# Reading an antibody interface with CutA, swap by swap

The starting design is an antibody Fv that sits against a mostly helical face of CutA, the periplasmic divalent cation tolerance protein from Sphingomonadaceae. All structures and outcomes here come from computation rather than measurement.

Target: MSEKIALVYTLFGSTEEARRVAMILIEEKLIVCANHLAPVVSQYLWEGELVEDQEHPSLFKTSDSNVAATMARLKELHGYDTPAILSWLADRAEPAFDNWVKAQLQRT

Starting design: VH: EVQLVQSGAEVKKPGESLKISCKGSGYTRASPNSGWVRQMPGKGLEWMGIIYSLTSKTRYSPSFQGQVTISADKSITTAYLQWSSLKASDTAMYYCAREDDSRQTGFGYWGQGTLVTVSS VL: DIVMTQTPLSSPVTLGQPASISCRSSQSFFPALLPLFLSWLQQRPGQPPRLLIYKASSRASGVPDRFSGSGAGTDFTLKISRVEAEDVGVYYCMQDMFRRITFGGGTKVEIK

The two are predicted to dock like this:
Amino acid sequence: MSEKIALVYTLFGSTEEARRVAMILIEEKLIVCANHLAPVVSQYLWEGELVEDQEHPSLFKTSDSNVAATMARLKELHGYDTPAILSWLADRAEPAFDNWVKAQLQRT
Amino acid sequence: EVQLVQSGAEVKKPGESLKISCKGSGYTRASPNSGWVRQMPGKGLEWMGIIYSLTSKTRYSPSFQGQVTISADKSITTAYLQWSSLKASDTAMYYCAREDDSRQTGFGYWGQGTLVTVSS
Amino acid sequence: DIVMTQTPLSSPVTLGQPASISCRSSQSFFPALLPLFLSWLQQRPGQPPRLLIYKASSRASGVPDRFSGSGAGTDFTLKISRVEAEDVGVYYCMQDMFRRITFGGGTKVEIK
Repeated sequence: MSEKIALVYTLFGSTEEARRVAMILIEEKLIVCANHLAPVVSQYLWEGELVEDQEHPSLFKTSDSNVAATMARLKELHGYDTPAILSWLADRAEPAFDNWVKAQLQRT
Repeated sequence: EVQLVQSGAEVKKPGESLKISCKGSGYTRASPNSGWVRQMPGKGLEWMGIIYSLTSKTRYSPSFQGQVTISADKSITTAYLQWSSLKASDTAMYYCAREDDSRQTGFGYWGQGTLVTVSS
Repeated sequence: DIVMTQTPLSSPVTLGQPASISCRSSQSFFPALLPLFLSWLQQRPGQPPRLLIYKASSRASGVPDRFSGSGAGTDFTLKISRVEAEDVGVYYCMQDMFRRITFGGGTKVEIK
């Protein structure tokens, strides 16, 4: 069975930080590319109060086998104490893109 | 606290092999990436290469590609720098450097250095 | 590779007076990001390098506030507001963008 592509999602406090972390992950061969999405308003409870923040989401693409390492490295590099870091699998990928992902992660 | 302890000074002859080490301790997290830096007598700092702890892949400066081998043990607590055949021009101080615990910088921690003297 | 050029090569300073050290990169494909990968190191005589400043302007733990870093694009500055005897040594800028690390040539700070 061909290994599936995984998507890893997290949010940063700035676009610059998102780009810094992505460059490190690409160089270390943990991900193949990153999409830095438009800023969002995040809502959550903090110490019982509703808080709103602006956050900068990023979507990273890698192989299923790299997910654990990528998430561990993201936690190390992330500026938050408890960052939201989530992953899921793409059910299918267009074959040329799938081949490109595997080639990028196989380089030494 | 975090410490990087390098193996002791070496006096070698040209043509001999050598492997020096850098052991990290006191980290609260997984072992960080480890880099090596050369400082020739009276000169500045030169980056030699790095080993990435999570993938075990290495990247070398072009000047050092094929000249040295960087490796680490399975636990990535000890990193190594080795030569298969030393030259007199390899006489220098060698530092290991690693990411600090914050991971906000590439090289926050430095070992004490290993002096390598290669003389006939 | 990015070449880091430091000036001056030597900075003799009267005790208690300021010192200023410049570092310029040869180029940056991502000038807005280079500050996030820019560090300053101190090497006292006979000692290993020590991290002073990271991300261009953030002081490392235990570094006195008389040290400050600034800069953007390709031009960066380290300042020592009042030089003390313990500040004697060589200072290096360092960049680690793409883990292709390069150092400046160093600036020697000494008391005159």

Numbering runs sequentially along each chain. Antibody residues are marked VH or VL, and the rest belong to CutA.

VL lays hydrophobic side chains across the target helix that carries Arg20 and Met23. VH hydrogen-bonds to the target's Glu27 and Glu28 and reaches over to Arg73. This design is our first reference, and any design that beats the reference takes its place.

## 1. VL Leu36Asp

Problem: Does VL Leu36Asp leave binding intact?

Solution: No, it impairs predicted binding. The leucine rests against target Glu16 and Arg20, whereas the aspartate variant has no reliable placement. Lost packing and an acid near Glu16 are plausible causes.

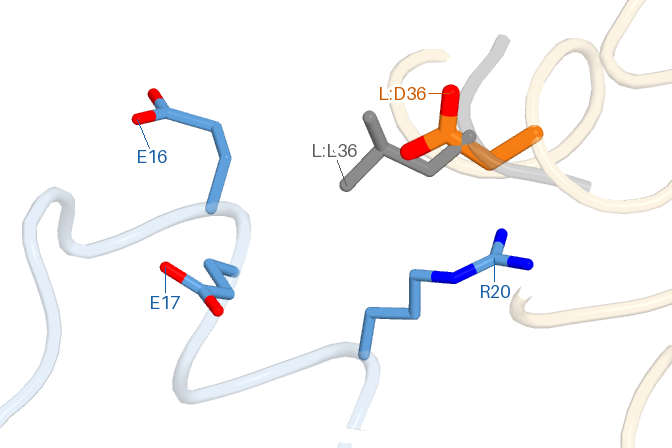
VL Leu36Asp, with the old side chain in gray, the new one in orange, and target Glu16, Glu17 and Arg20 in blue. In every panel, a dashed line is a polar contact in that particular model; the description keeps to bonds found in a majority of the models.

## 2. VH Leu54Thr + VL Phe98Tyr

Problem: Is the VH Leu54Thr + VL Phe98Tyr version a better binder than the reference?

Solution: No, it is predicted to be poorer. In the reference, VH Leu54 touches target Arg73 and VL Phe98 touches target Met23. The variant's position is uncertain, and neither swap can be blamed alone.

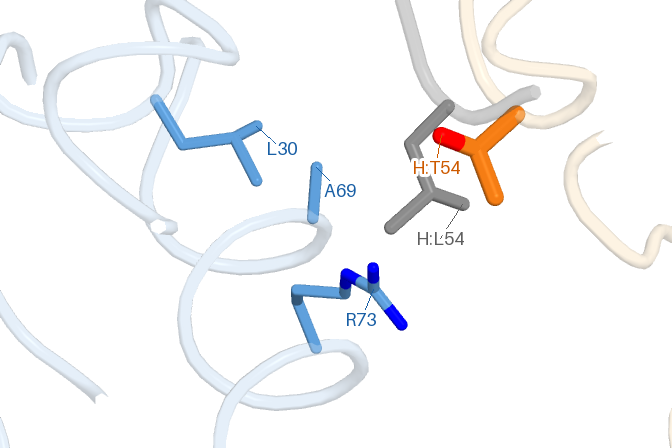
VH Leu54Thr, overlaid on the earlier design's pose, with target Leu30, Ala69 and Arg73.

## 3. VL Ala32Asp

Problem: If I introduce VL Ala32Asp, does binding go down?

Solution: No, predicted binding goes up. Alanine makes no lasting contact, while aspartate forms a salt bridge from CDR-L1 to target Arg19, which probably explains the gain. VH Arg103 also picks up contact with target Gly79. This becomes the reference.

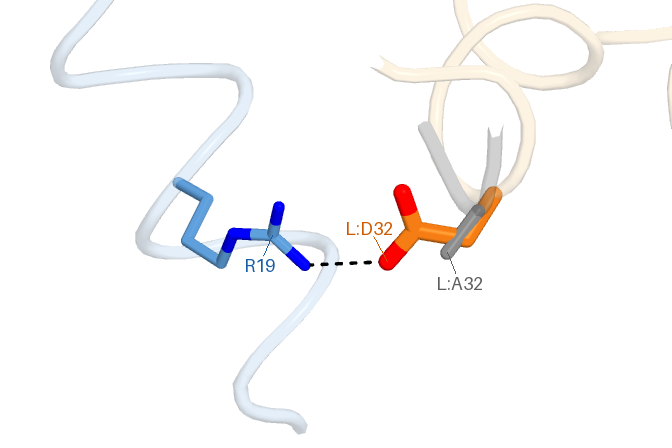
VL Ala32Asp with target Arg19.

## 4. VL Phe37Asp + VL Lys55Gln

Problem: Should I expect VL Phe37Asp + VL Lys55Gln to leave binding intact, or change it?

Solution: Expect a large change for the worse. The phenylalanine covers target Arg20, Met23 and Ile24, and the lysine leans on Arg20 despite their shared charge. The variant finds no convincing fit. Burying an acid against hydrophobic residues may be costly, though the swaps are not tested separately.

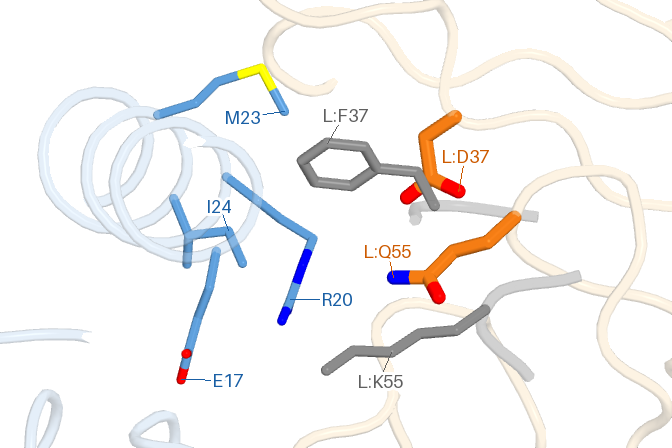
VL Phe37Asp + VL Lys55Gln with target Glu17, Arg20, Met23 and Ile24.

## 5. VH Leu54Met

Problem: Does VH Leu54Met leave binding intact?

Solution: Yes, predicted binding is essentially untouched. In the current reference, leucine meets target Leu30, Ala69 and Arg73. Methionine keeps Leu30 and Ala69, and VL Leu33 gains contact with target Met23. Another sizeable hydrophobic residue seems to serve equally well, and the reference stays.

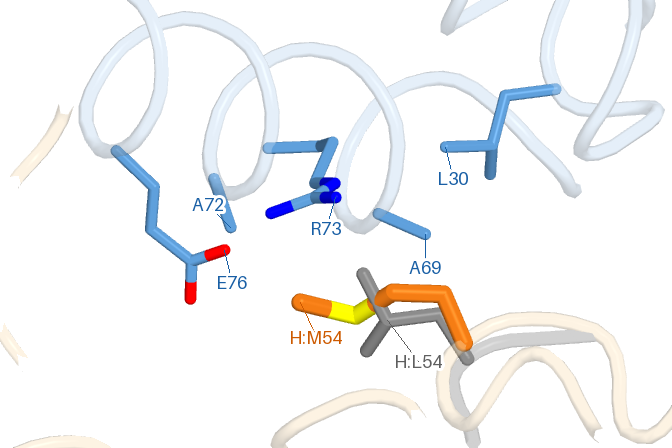
VH Leu54Met with target Leu30, Ala69 and Arg73.

## 6. VH Asn33His

Problem: Does the VH Asn33His version bind better than the reference?

Solution: No, it is modelled as far poorer. This CDR-H1 asparagine hydrogen-bonds to target Glu28, and with histidine the complex is poorly defined. The larger ring may not fit the geometry of that bond.

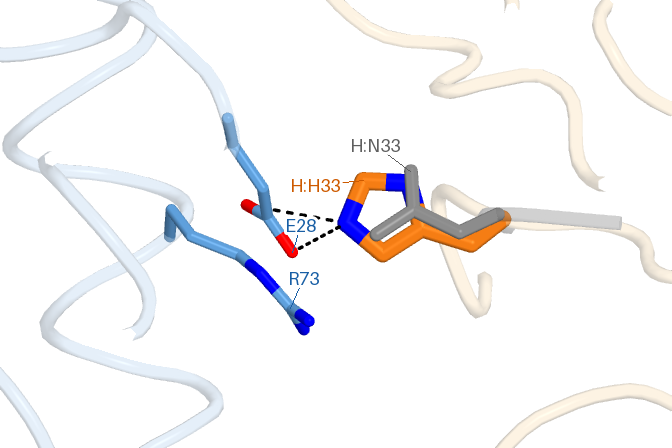
VH Asn33His with target Glu28 and Arg73.

## 7. VH Leu54Thr + VL Phe98Ala

Problem: So if I introduce VH Leu54Thr + VL Phe98Ala, does binding go down?

Solution: Yes, predicted binding drops. Threonine only grazes the leucine's partners, target Leu30, Ala69 and Arg73. Alanine gives up the phenylalanine's packing against target Met23 and just brushes Glu27. VH Lys57 gains a hydrogen bond to the target backbone at Leu105, while VH Thr55 loses its bond at Glu28. Thinner packing at either swapped site could be responsible.

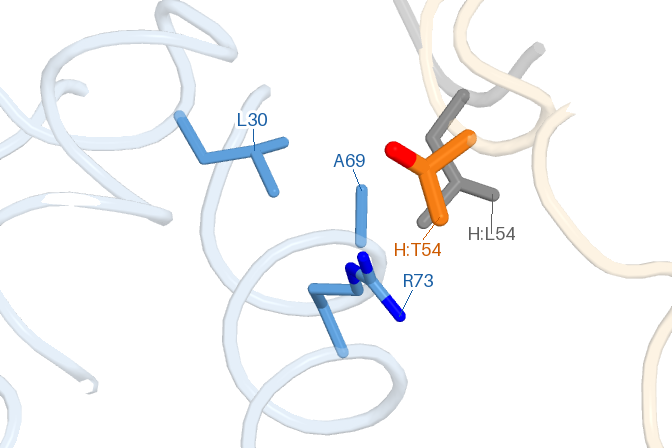
VH Leu54Thr with target Leu30, Ala69 and Arg73.

## 8. VH Thr55Lys

Problem: Should I expect VH Thr55Lys to preserve binding, or change it?

Solution: Expect it to become much worse. Threonine hydrogen-bonds to the backbone of target Glu28 and nestles against Leu30. The lysine variant cannot be placed with confidence, perhaps because a long side chain overshoots such close partners.

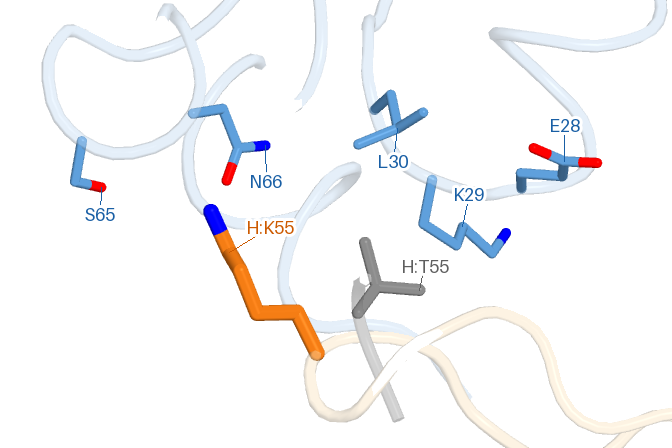
VH Thr55Lys, overlaid on the earlier design's pose, with target Glu28, Lys29 and Leu30.

## 9. VH Glu99Trp

Problem: Does VH Glu99Trp leave binding intact?

Solution: No, it weakens computed binding. This CDR-H3 glutamate forms a salt bridge with target Arg73, although it lies near the acidic Glu28. Tryptophan leaves the fit uncertain. Losing the bridge, or adding bulk, apparently outweighs any relief from repulsion.

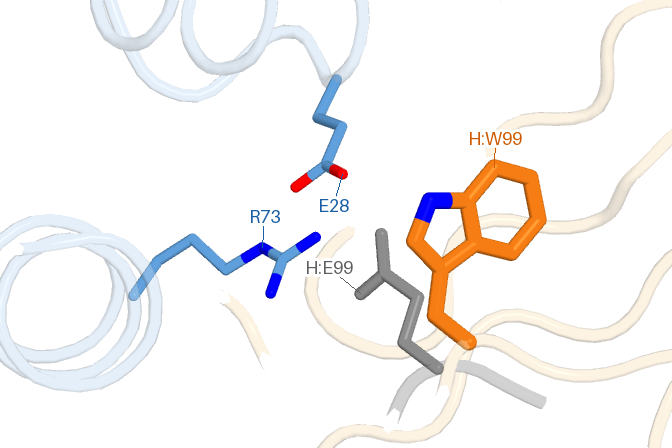
VH Glu99Trp with target Glu28 and Arg73.

## 10. VH Tyr52Gly

Problem: Is the VH Tyr52Gly version a better binder than the reference?

Solution: No, it is predicted to be far poorer. This CDR-H2 tyrosine lies across target Glu27 and Glu28 and hydrogen-bonds to Glu27. No dependable arrangement emerges with glycine, which has no side chain for either job and may also loosen the loop.

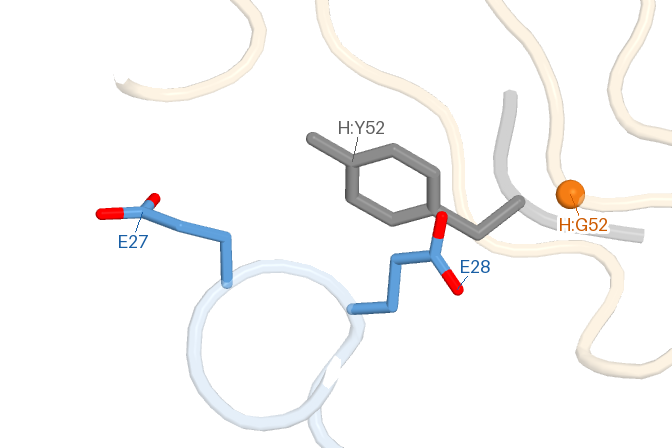
VH Tyr52Gly with target Glu27 and Glu28.

## 11. VH Lys57Val

Problem: If I introduce VH Lys57Val, does binding go down?

Solution: No, modelled binding goes up. Lysine touches target Lys29, while valine touches both Lys29 and Arg107. A neutral side chain probably suits these positive neighbours better. VH Thr55 also reaches Arg107, and VL Arg99 moves its salt bridge from target Glu28 to Glu27, away from Arg73, although VL Asp32 now sits near the like-charged target Glu16. This becomes the reference.

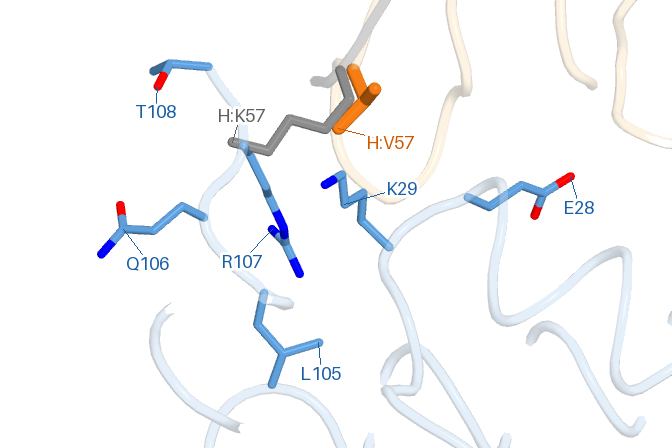
VH Lys57Val with target Lys29, Arg107 and their neighbours.

## 12. VH Arg103Gly + VH Gly106Lys

Problem: Should I expect VH Arg103Gly + VH Gly106Lys to leave binding intact, or change it?

Solution: Expect a large change for the better. VH Arg103 holds a positive charge near target Arg73, whereas the glycine replacing it hydrogen-bonds through its backbone to target Arg20. VH Gly106 has no stable partner, but lysine there forms a salt bridge with target Glu27.

Elsewhere, VH Arg59 loses its own bridge to Glu27, VL Phe30 leaves target Met23, and VL Asp32 is no longer close to target Glu16. Better charge matching in CDR-H3 is a likely explanation, with credit going to the pair. This becomes the reference.

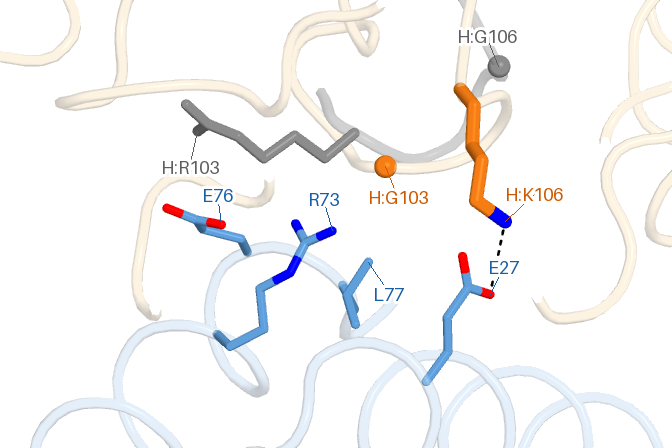
VH Arg103Gly + VH Gly106Lys with target Glu27, Arg73, Glu76 and Leu77.

## 13. VH Tyr52Arg

Problem: Does VH Tyr52Arg leave binding intact?

Solution: No, it severely impairs predicted binding. Arginine looks like a match for the tyrosine's partners, target Glu27 and Glu28, yet gives no trustworthy complex. Together with the glycine result, this suggests that the ring's shape and hydrogen bond matter more than an opposite charge.

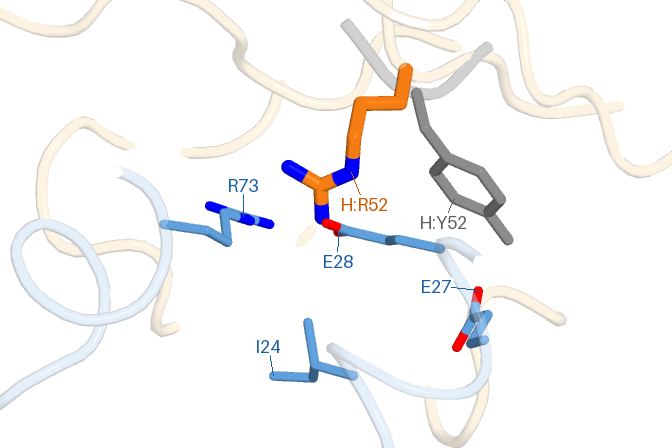
VH Tyr52Arg, overlaid on the earlier design's pose, with target Ile24, Glu27, Glu28 and Arg73.

## 14. VH Arg29Thr

Problem: Does the VH Arg29Thr version bind better than the reference?

Solution: No, they are predicted to be on par. Threonine still touches target Glu76 but loses both the arginine's salt bridge to it and the repulsion from target Arg73. The effects may cancel, and the reference stays.

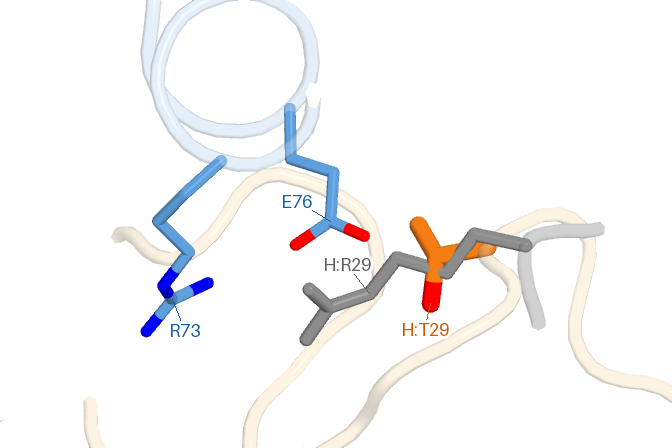
VH Arg29Thr with target Arg73 and Glu76.

## 15. VL Arg99Lys

Problem: So if I introduce VL Arg99Lys, does binding go down?

Solution: No, computed binding holds steady. Packing against target Glu27 is lost, but this CDR-L3 residue still hydrogen-bonds to it through the antibody backbone, which may explain the tolerance. The swap is not carried forward.

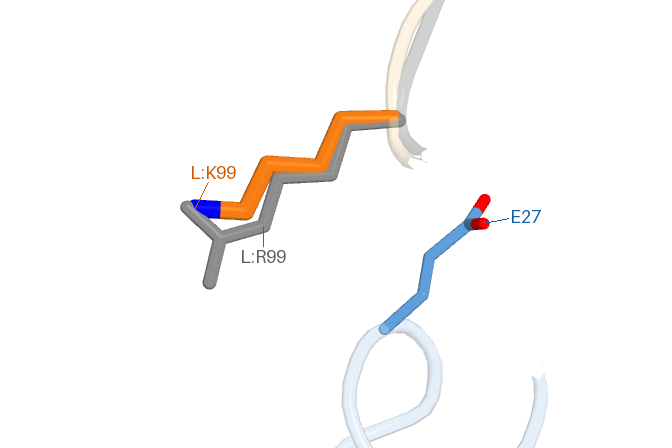
VL Arg99Lys with target Glu27.

## 16. VH Asp101Lys

Problem: Should I expect VH Asp101Lys to preserve binding, or change it?

Solution: Expect it to stay intact. Neither side chain makes sustained contact with CutA, which is probably why even a charge reversal matters little. The reference keeps its aspartate.

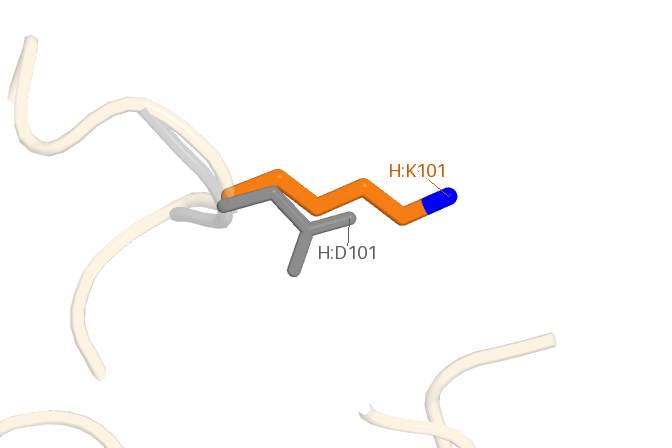
VH Asp101Lys, with no target residue close enough to draw.

## 17. VH Thr55Trp

Problem: Does VH Thr55Trp leave binding intact?

Solution: No, it greatly impairs predicted binding. Threonine bonds to the backbone of target Glu28 and fits against Leu30 and Arg107. With tryptophan, the antibody's placement is unresolved. Like lysine, it is probably too large for this spot.

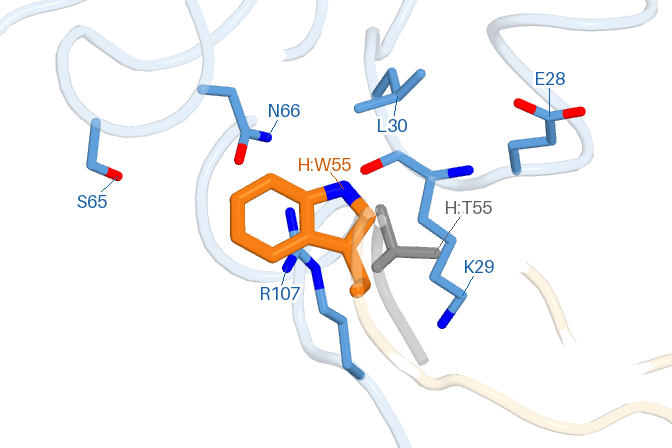
VH Thr55Trp, overlaid on the earlier design's pose, with target Glu28, Leu30 and Arg107.

## What CutA wants from a binder

The best of the series is design 12, predicted to bind far better than the start. It carries VL Ala32Asp + VH Lys57Val + VH Arg103Gly + VH Gly106Lys.

Final design: VH: EVQLVQSGAEVKKPGESLKISCKGSGYTRASPNSGWVRQMPGKGLEWMGIIYSLTSVTRYSPSFQGQVTISADKSITTAYLQWSSLKASDTAMYYCAREDDSGQTKFGYWGQGTLVTVSS VL: DIVMTQTPLSSPVTLGQPASISCRSSQSFFPDLLPLFLSWLQQRPGQPPRLLIYKASSRASGVPDRFSGSGAGTDFTLKISRVEAEDVGVYYCMQDMFRRITFGGGTKVEIK

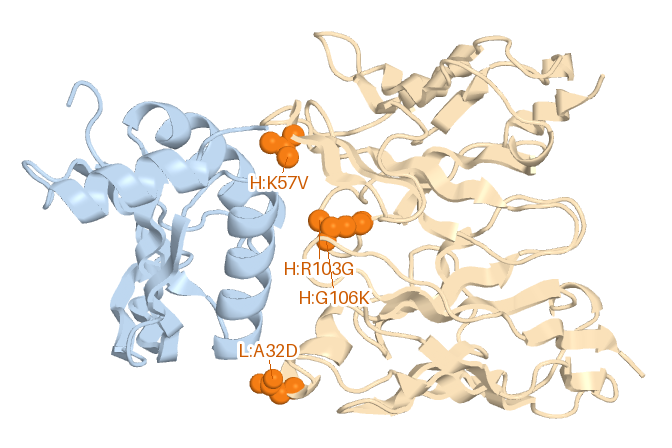
The final complex, with CutA in pale blue, the antibody in pale orange, and side chains that differ from the start as orange spheres.

The predictions favor closely fitted hydrogen bonds around target Glu27 and Glu28, from an amide at VH Asn33, an aromatic hydroxyl at VH Tyr52 and a small polar side chain at VH Thr55. They also favor hydrophobic packing at VL Leu36 and, on the weaker evidence of paired swaps, at VL Phe37, VL Phe98 and VH Leu54, where methionine also serves.

Around that core, they favor charges matched to their surroundings. That means acids at VL Asp32 and VH Glu99 facing target Arg19 and Arg73, and neutral VH Val57 beside target Lys29 and Arg107. In CDR-H3, it also means VH Gly103 together with VH Lys106, which reaches target Glu27. VH Arg29, VH Asp101 and VL Arg99 each tolerate the one swap tried.

The predictions argue against putting acids in the hydrophobic VL patch, enlarging VH Asn33 or VH Thr55, and replacing VH Tyr52, even with a residue whose charge looks ideal.